Student: A phenylalanine sits just after the first residue of this target, a GntR family transcriptional regulator from Paenibacillus aquistagni. The binder is a nanobody, and both chains are numbered sequentially, with no antibody scheme.

The target sequence is: MFVPIQVDENSTEPMYAQIENQLRALILSGRVETGTLLPSIREFASQLQCSIITVRRVYQDLENEGLLRTKQGTGTFVAEVEQGEKDQYREKAVEDALRIAVQAALQMKLRKQEFKELVDRVIQENWSDEGGGER

The starting nanobody is: QVQLQESGGGLVQPGGSLRLSCIASGRTSRIQLMGWFRQVPGKERTFVSGIDLEIGYTYYVNSVKGRFTISRDRAKNTVYLQMNSLKPEDTAVYYCAAQETGSSDPYWGQGTQVTVSS

Structure prediction before any mutation:
Amino acid sequence: MFVPIQVDENSTEPMYAQIENQLRALILSGRVETGTLLPSIREFASQLQCSIITVRRVYQDLENEGLLRTKQGTGTFVAEVEQGEKDQYREKAVEDALRIAVQAALQMKLRKQEFKELVDRVIQENWSDEGGGER
Amino acid sequence: QVQLQESGGGLVQPGGSLRLSCIASGRTSRIQLMGWFRQVPGKERTFVSGIDLEIGYTYYVNSVKGRFTISRDRAKNTVYLQMNSLKPEDTAVYYCAAQETGSSDPYWGQGTQVTVSS
Repeated sequence: MFVPIQVDENSTEPMYAQIENQLRALILSGRVETGTLLPSIREFASQLQCSIITVRRVYQDLENEGLLRTKQGTGTFVAEVEQGEKDQYREKAVEDALRIAVQAALQMKLRKQEFKELVDRVIQENWSDEGGGER
Repeated sequence: QVQLQESGGGLVQPGGSLRLSCIASGRTSRIQLMGWFRQVPGKERTFVSGIDLEIGYTYYVNSVKGRFTISRDRAKNTVYLQMNSLKPEDTAVYYCAAQETGSSDPYWGQGTQVTVSS
């Protein structure tokens, strides 16, 4: 398995924190589902080109937070997380992105109506509702 | 069931370029990630690059950043790996991988040989 995480060696954020925060977001957003078996510590360290110690810390921290669970002989997998926690995280993440977009619009001196029209256009260009189930 | 077909491998001189293609067929609607791994005989398969098919984010092992570019063509269910500034160290069999949402085991292609030699 490979996990969609990108490490920035030039960041001021410690490497374990970068990995940990991205993995937490993937779990809470549902992009890495409950029960998914994660890579071994060695495999994940190889993918990210970081130390085994770094990955071990990430797995331990997330397990202590209840997001991961380790089964001896099987490995580390995504634990079941309460749906309310996932929903709250998803809403917060989208809201934070919207605040950034509003701030950018204010910096560029867009009028409120101009911004709304831009948002509607971006939605129309990118949003596809295929019906039925949850995405 | 997902089937992956790679193409575009070959022999090239150092500094040259190749473009690998991977066409996915079958039940592709649940595929979340696609990417490339490579393997040198006698060693384990290692990650090269990946792309998230829903949001388009790309991921690279550090040794290929700036030289390799992964991309996709949604209409053709195809993922590409543009490999520039090739080095002898890039010589390997390159495998396409596809990973479904919630799965820990990717589907694998048959592999395509890339050889960088003067």

How do they meet?

Tutor: Every structure and binding outcome here is computed, not measured. That phenylalanine, the target's Phe2, lies in an N-terminal loop and rests against the binder's Leu33, Phe37 and Phe47. The binder's Tyr59 lies along the target's Pro4, Ile5 and Gln6, and its Asp52 forms a salt bridge with the target's Arg31. Each round edits the working design, meaning the best so far.

Student: What's the binding outcome of alanine in place of Ile55?

Tutor: A predicted reduction, so we keep the starting design. Ile55, in CDR2, only grazes the target's Arg31, yet with alanine there is no reliable model of the complex. So faint a contact doesn't explain the loss.

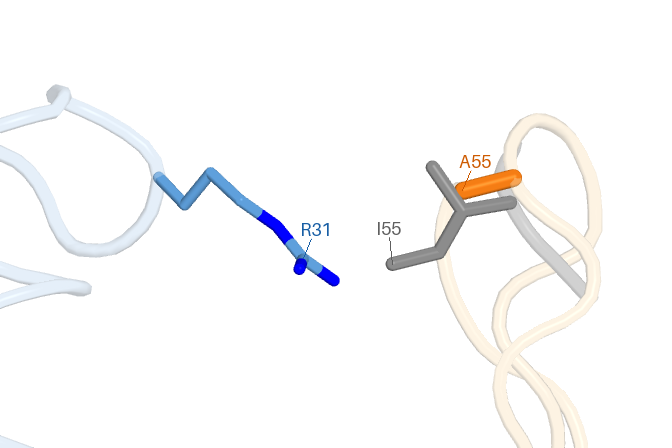
Alanine in place of Ile55 near the target's Arg31, with the old side chain gray, the new one orange and target residues blue. Here and below, any dashes link polar atoms that lie close in one sampled model; only those that persist from model to model count as bonds in the text.

Student: Does binding survive serine in place of Gly102, with valine in place of Ser104, intact?

Tutor: No, it is predicted to weaken, and neither edit stays. In CDR3, Gly102 brushes the target's Glu33 and Ser104 rests on its Met1. The variant has no dependable placement, and either edit could be responsible.

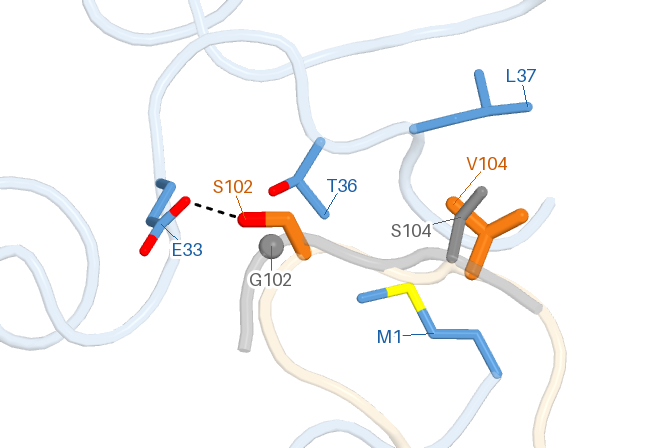
Serine in place of Gly102 and valine in place of Ser104, with the target's Met1, Glu33, Thr36 and Leu37.

Student: Which direction does binding move with arginine in place of Leu33?

Tutor: Sharply upward in the prediction, making this the working design. Arginine keeps this CDR1 position's contacts with the target's Phe2 and Pro4 and adds a hydrogen bond to the backbone of its Arg31. The binder's Tyr57 now meets Pro4, while its Tyr59 trades the target's Ile5 for Phe2 and Val3. Arginine's long stem can pack while its tip donates hydrogen bonds, though the shifts around it may matter as much.

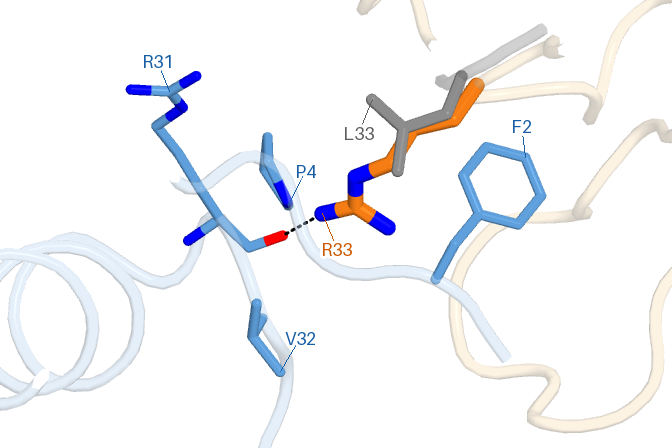
Arginine in place of Leu33, with the target's Phe2, Pro4, Arg31 and Val32.

Student: What comes of asparagine in place of Thr58, together with lysine in place of Tyr59?

Tutor: A large predicted reduction, so Arg33 remains our only edit. In CDR2, Thr58 hardly reaches the target's Gln6, whereas Tyr59 covers its Phe2, Val3, Pro4 and Gln6. No convincing complex emerges. A flexible, charged lysine seems a poor substitute for a ring on that mostly nonpolar stretch, but the two edits can't be separated.

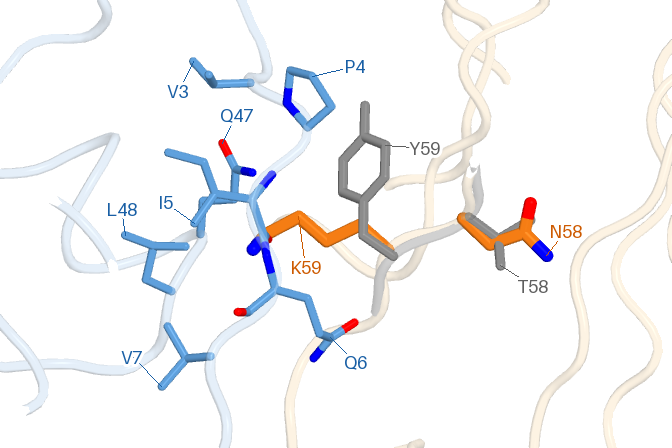
Lysine in place of Tyr59 and asparagine in place of Thr58, laid onto the earlier design's pose beside the target's Val3, Pro4, Ile5 and Gln6.

Student: Does binding hold up with valine in place of Ser104 as the only new edit?

Tutor: No, it is expected to weaken greatly, and serine stays. In the working design, Ser104 pairs backbone to backbone with the target's Met1, touches its Leu37 and hydrogen bonds to that residue's backbone. With valine the binding mode is uncertain. Its side chain cannot hydrogen bond, and branching so near the main chain may disturb the pairing.

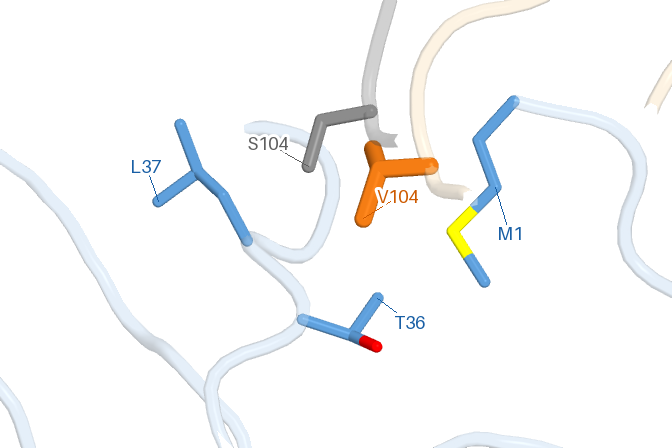
Valine in place of Ser104, with the target's Met1, Thr36 and Leu37.

Student: Which way does binding go with leucine in place of Tyr59?

Tutor: Steeply downward, by prediction, so we pass over it. Tyrosine spans the target's Phe2, Val3, Pro4 and Gln6, while the leucine variant finds no trustworthy fit. Being hydrophobic is apparently not enough here. A flat ring may matter, since aromatic faces stack well on proline.

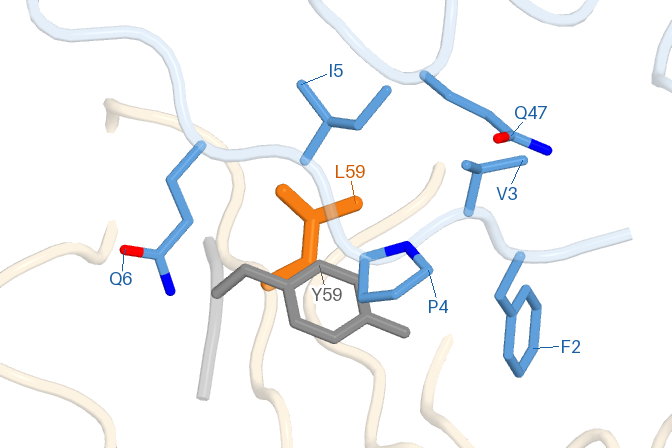
Leucine in place of Tyr59, with the target's Phe2 through Gln6 and Gln47.

Student: What's the outcome of phenylalanine in place of Tyr59, plus histidine in place of Ser104?

Tutor: A predicted improvement, and both join Arg33 in the working design. Phe59 keeps the target's Phe2, Val3 and Pro4 but lets go of Gln6. His104 retains the backbone pairing with the target's Met1 and packs against both Met1 and Leu37.

Elsewhere, the binder's Glu54 gains a salt bridge to the target's Arg31. The binder's Arg33 moves its hydrogen bond from that residue's backbone to the backbone of Phe2, and the binder's Gln99 loses its own bond there. Both new rings plausibly suit these nonpolar neighbors, but neither can be credited alone.

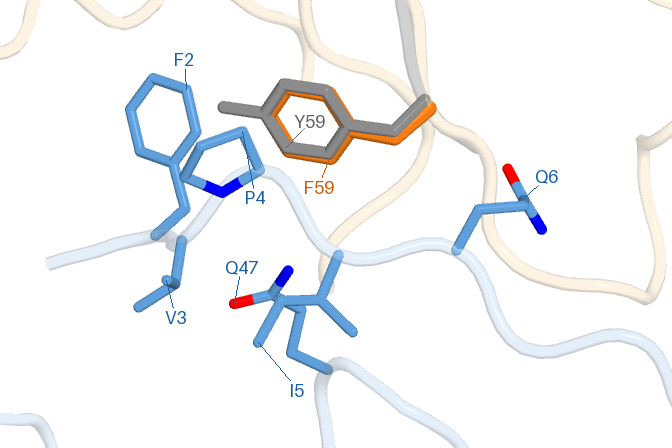
Phenylalanine in place of Tyr59, with the target's Phe2 through Gln6 and Gln47.

Student: Does binding come through serine in place of Phe59 intact?

Tutor: No, the model has it weakening severely, so phenylalanine stays. The ring covers the target's Phe2, Val3 and Pro4, and without it no credible complex appears. Serine is probably too small and polar to cover that surface.

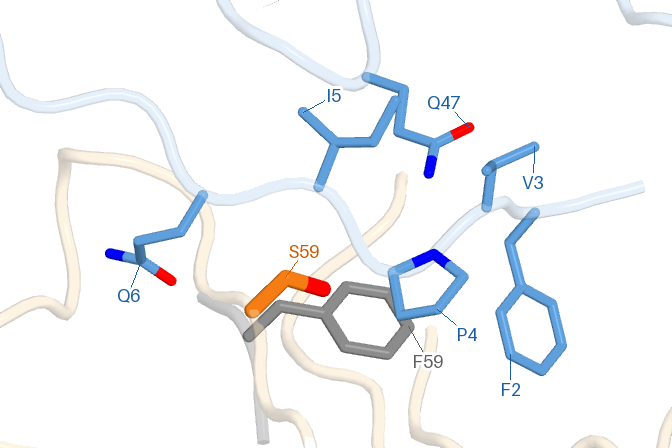
Serine in place of Phe59, with the target's Phe2 through Gln6 and Gln47.

Student: Where does binding move with valine in place of Met34 and leucine in place of Thr101?

Tutor: Far downward in the prediction, and both are dropped. Met34, in CDR1, scarcely meets the target's Phe2, and Thr101, in CDR3, leans on its Glu33. The variant cannot be placed with confidence. Leucine may be unwelcome beside a charge, or valine may disturb the nanobody's core, where residue 34 usually points.

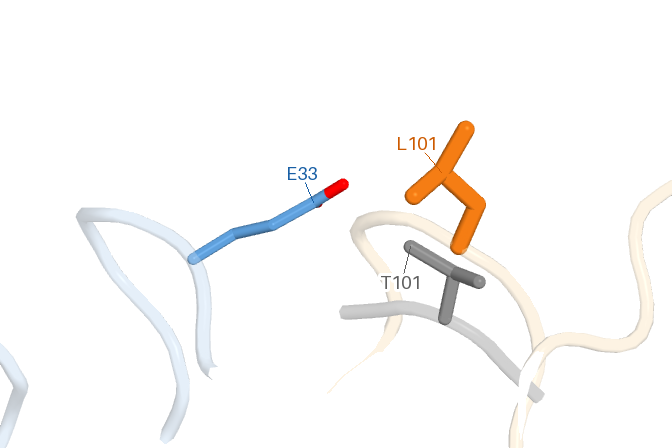
Leucine in place of Thr101, with the target's Glu33.

Student: What's the binding outcome of valine in place of Phe59?

Tutor: A large computed reduction, leaving the working design unchanged. Where phenylalanine lies across the target's Phe2, Val3 and Pro4, valine yields no reliable arrangement. It is nonpolar but short, and presumably lacks the ring's reach and flat face.

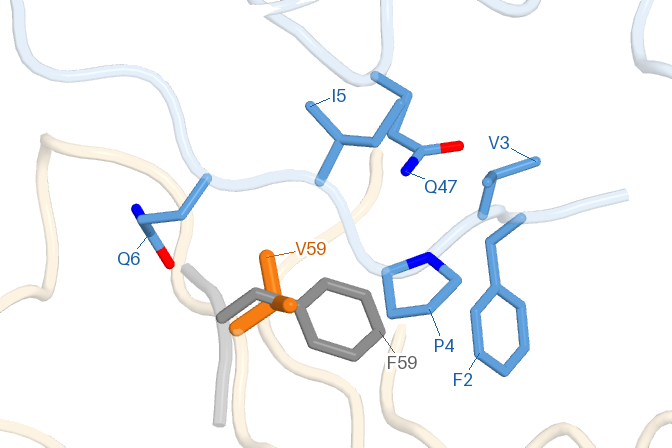
Valine in place of Phe59, with the target's Phe2 through Gln6 and Gln47.

Student: Does binding survive tyrosine in place of Gln99?

Tutor: No, it is predicted to fall steeply, so glutamine stays. This CDR3 residue fits against the target's Met1 and Phe2, and the tyrosine variant has no settled position. A rigid ring may crowd that space, and it lacks the amide that can bond to Phe2's backbone.

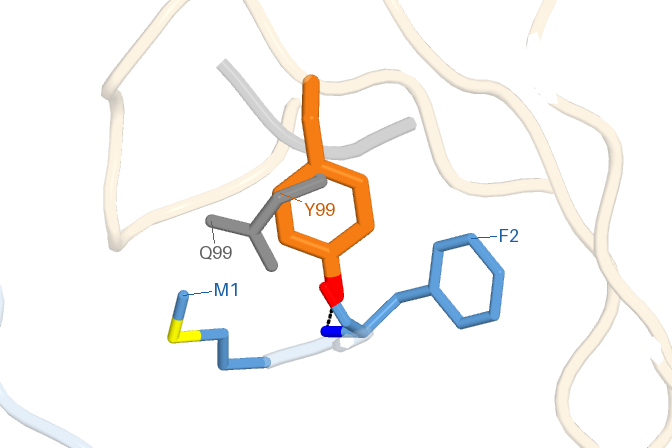
Tyrosine in place of Gln99, with the target's Met1 and Phe2.

Student: Which direction does binding take with methionine in place of Arg33 and valine in place of Phe59?

Tutor: Downward, as modelled, so neither is kept. Met33 still touches the target's Phe2 and Pro4 but loses arginine's hydrogen bond. Val59 sits on the target's Pro4, Ile5 and Gln6, giving up Phe2 and Val3. The binder's Phe47 also loses Phe2, while its Gln32 gains contact with the target's Arg31. Thinner cover of Phe2 may be the cost, though the contacts don't say why this pair fares less badly than valine alone.

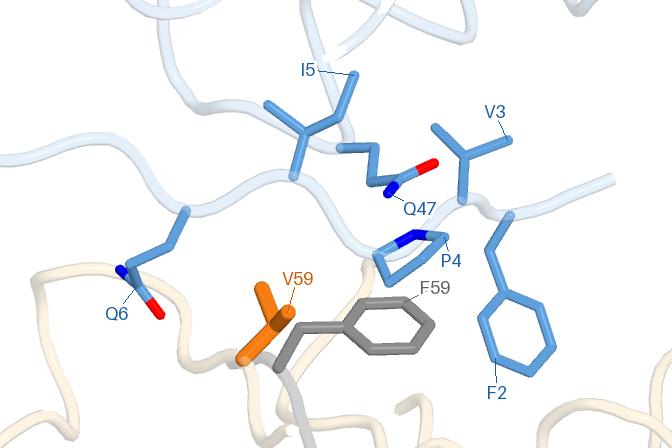
Valine in place of Phe59, with the target's Phe2 through Gln6 and Gln47.

Student: What results from leucine in place of Arg33?

Tutor: A predicted improvement, so the working design takes back its original leucine and keeps Phe59 and His104. Leu33 packs against the target's Phe2 and Pro4. Arginine's hydrogen bond to the Phe2 backbone goes, but the binder's Gln99 regains one there.

Arginine comes out ahead alongside Tyr59 and Ser104, and leucine alongside Phe59 and His104. Perhaps arginine's advantage fades once it stops reaching the target's Arg31 and takes over a bond that Gln99 can supply. An edit's value depends on the residues around it.

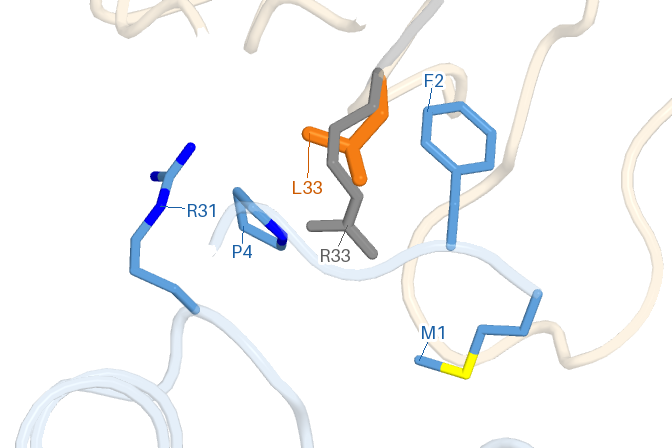
Leucine in place of Arg33, with the target's Met1, Phe2, Pro4 and Arg31.

Student: Does binding stay intact with aspartate in place of Gly50?

Tutor: No, it is expected to drop sharply, and glycine stays. Gly50, in CDR2, only just touches the target's Phe2, and the variant gives no believable complex. Having no side chain may be its contribution, since aspartate would push bulk and charge toward a nonpolar ring.

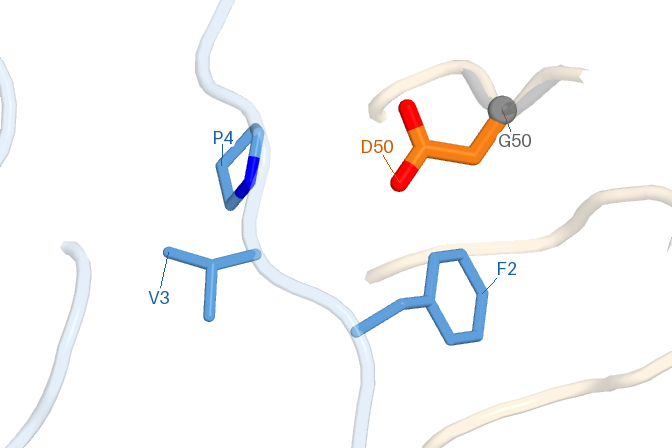
Aspartate in place of Gly50, laid onto the earlier design's pose beside the target's Phe2, Val3 and Pro4.

Student: Which way does binding shift with tryptophan in place of Leu33 and valine in place of Pro106?

Tutor: Far downward, by prediction, so both are discarded. Leu33 nestles against the target's Phe2 and Pro4, while Pro106, in CDR3, skims its Met1 and Phe2. The variant's placement is unresolved. Tryptophan may be too broad, or losing proline may loosen the loop.

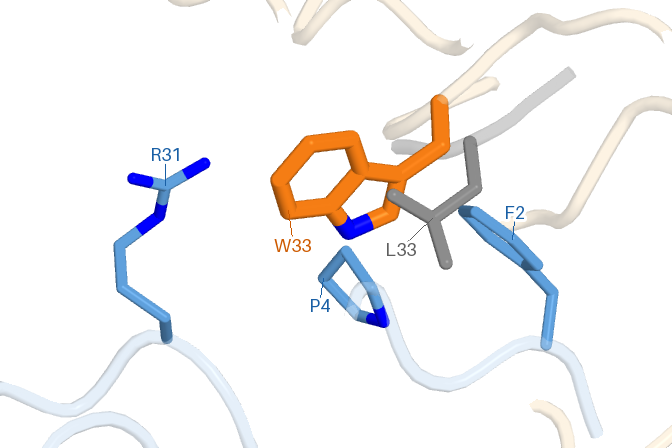
Tryptophan in place of Leu33, with the target's Phe2, Pro4 and Arg31.

Student: What's the binding outcome of asparagine in place of Thr101?

Tutor: No meaningful predicted shift, so threonine stays. Asparagine rests on the target's Glu33 just as threonine does, suggesting that either small polar side chain suits this spot.

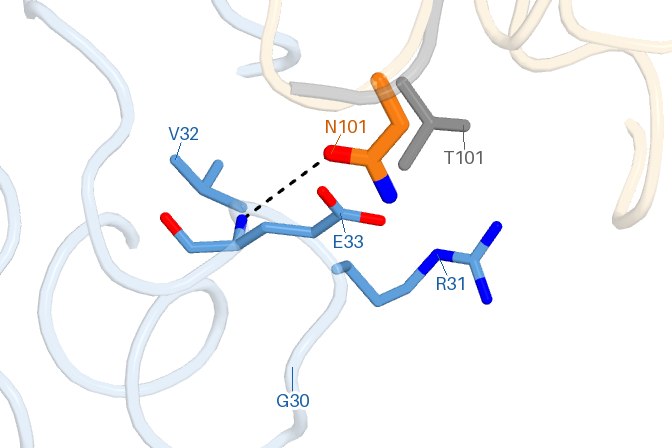
Asparagine in place of Thr101, with the target's Gly30, Arg31, Val32 and Glu33.

Student: Which design is best overall?

Tutor: The one with phenylalanine in place of Tyr59 and histidine in place of Ser104. It is predicted to bind far better than the start, with a confidently modelled interface.

Its sequence is: QVQLQESGGGLVQPGGSLRLSCIASGRTSRIQLMGWFRQVPGKERTFVSGIDLEIGYTFYVNSVKGRFTISRDRAKNTVYLQMNSLKPEDTAVYYCAAQETGSHDPYWGQGTQVTVSS

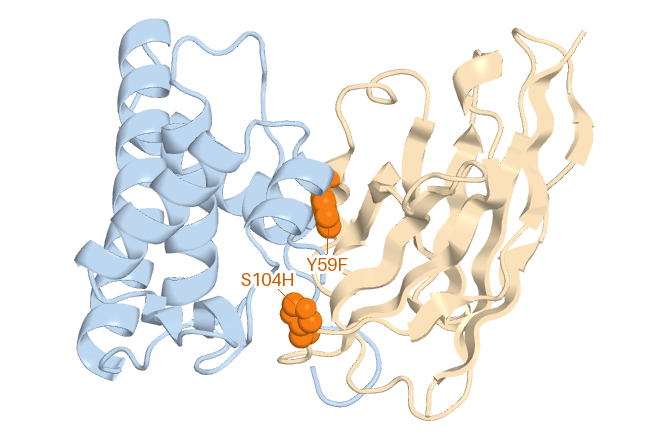
The whole final complex, with the target pale blue, the binder pale orange and side chains that differ from the start as orange spheres.

Student: So what does this target want from a binder?

Tutor: The predictions favor a close, mostly nonpolar fit around the target's Phe2, supplied by the binder's Leu33, Phe37, Phe47 and Ala97, with Gly50 apparently leaving room. They favor an aromatic ring at binder position 59, over the target's Phe2, Val3 and Pro4. Position 33 suits leucine or arginine, depending on the other edits.

Polar groups complete the modelled interface. The binder's Gln99 bonds to the backbone of the target's Phe2, and its His104 to the backbones of Met1 and Leu37. The binder's acidic Asp52 and Glu54 pair with the target's Arg31, while its Tyr60 and Asn62 bond to the target's Gln6 and Glu9, though none of these four is tested by an edit.

In the binder, the predictions argue against leucine, valine or serine at 59, valine at 104, tyrosine at 99, aspartate at 50 and alanine at 55. Above all, they favor keeping the target's Phe2 covered without crowding it.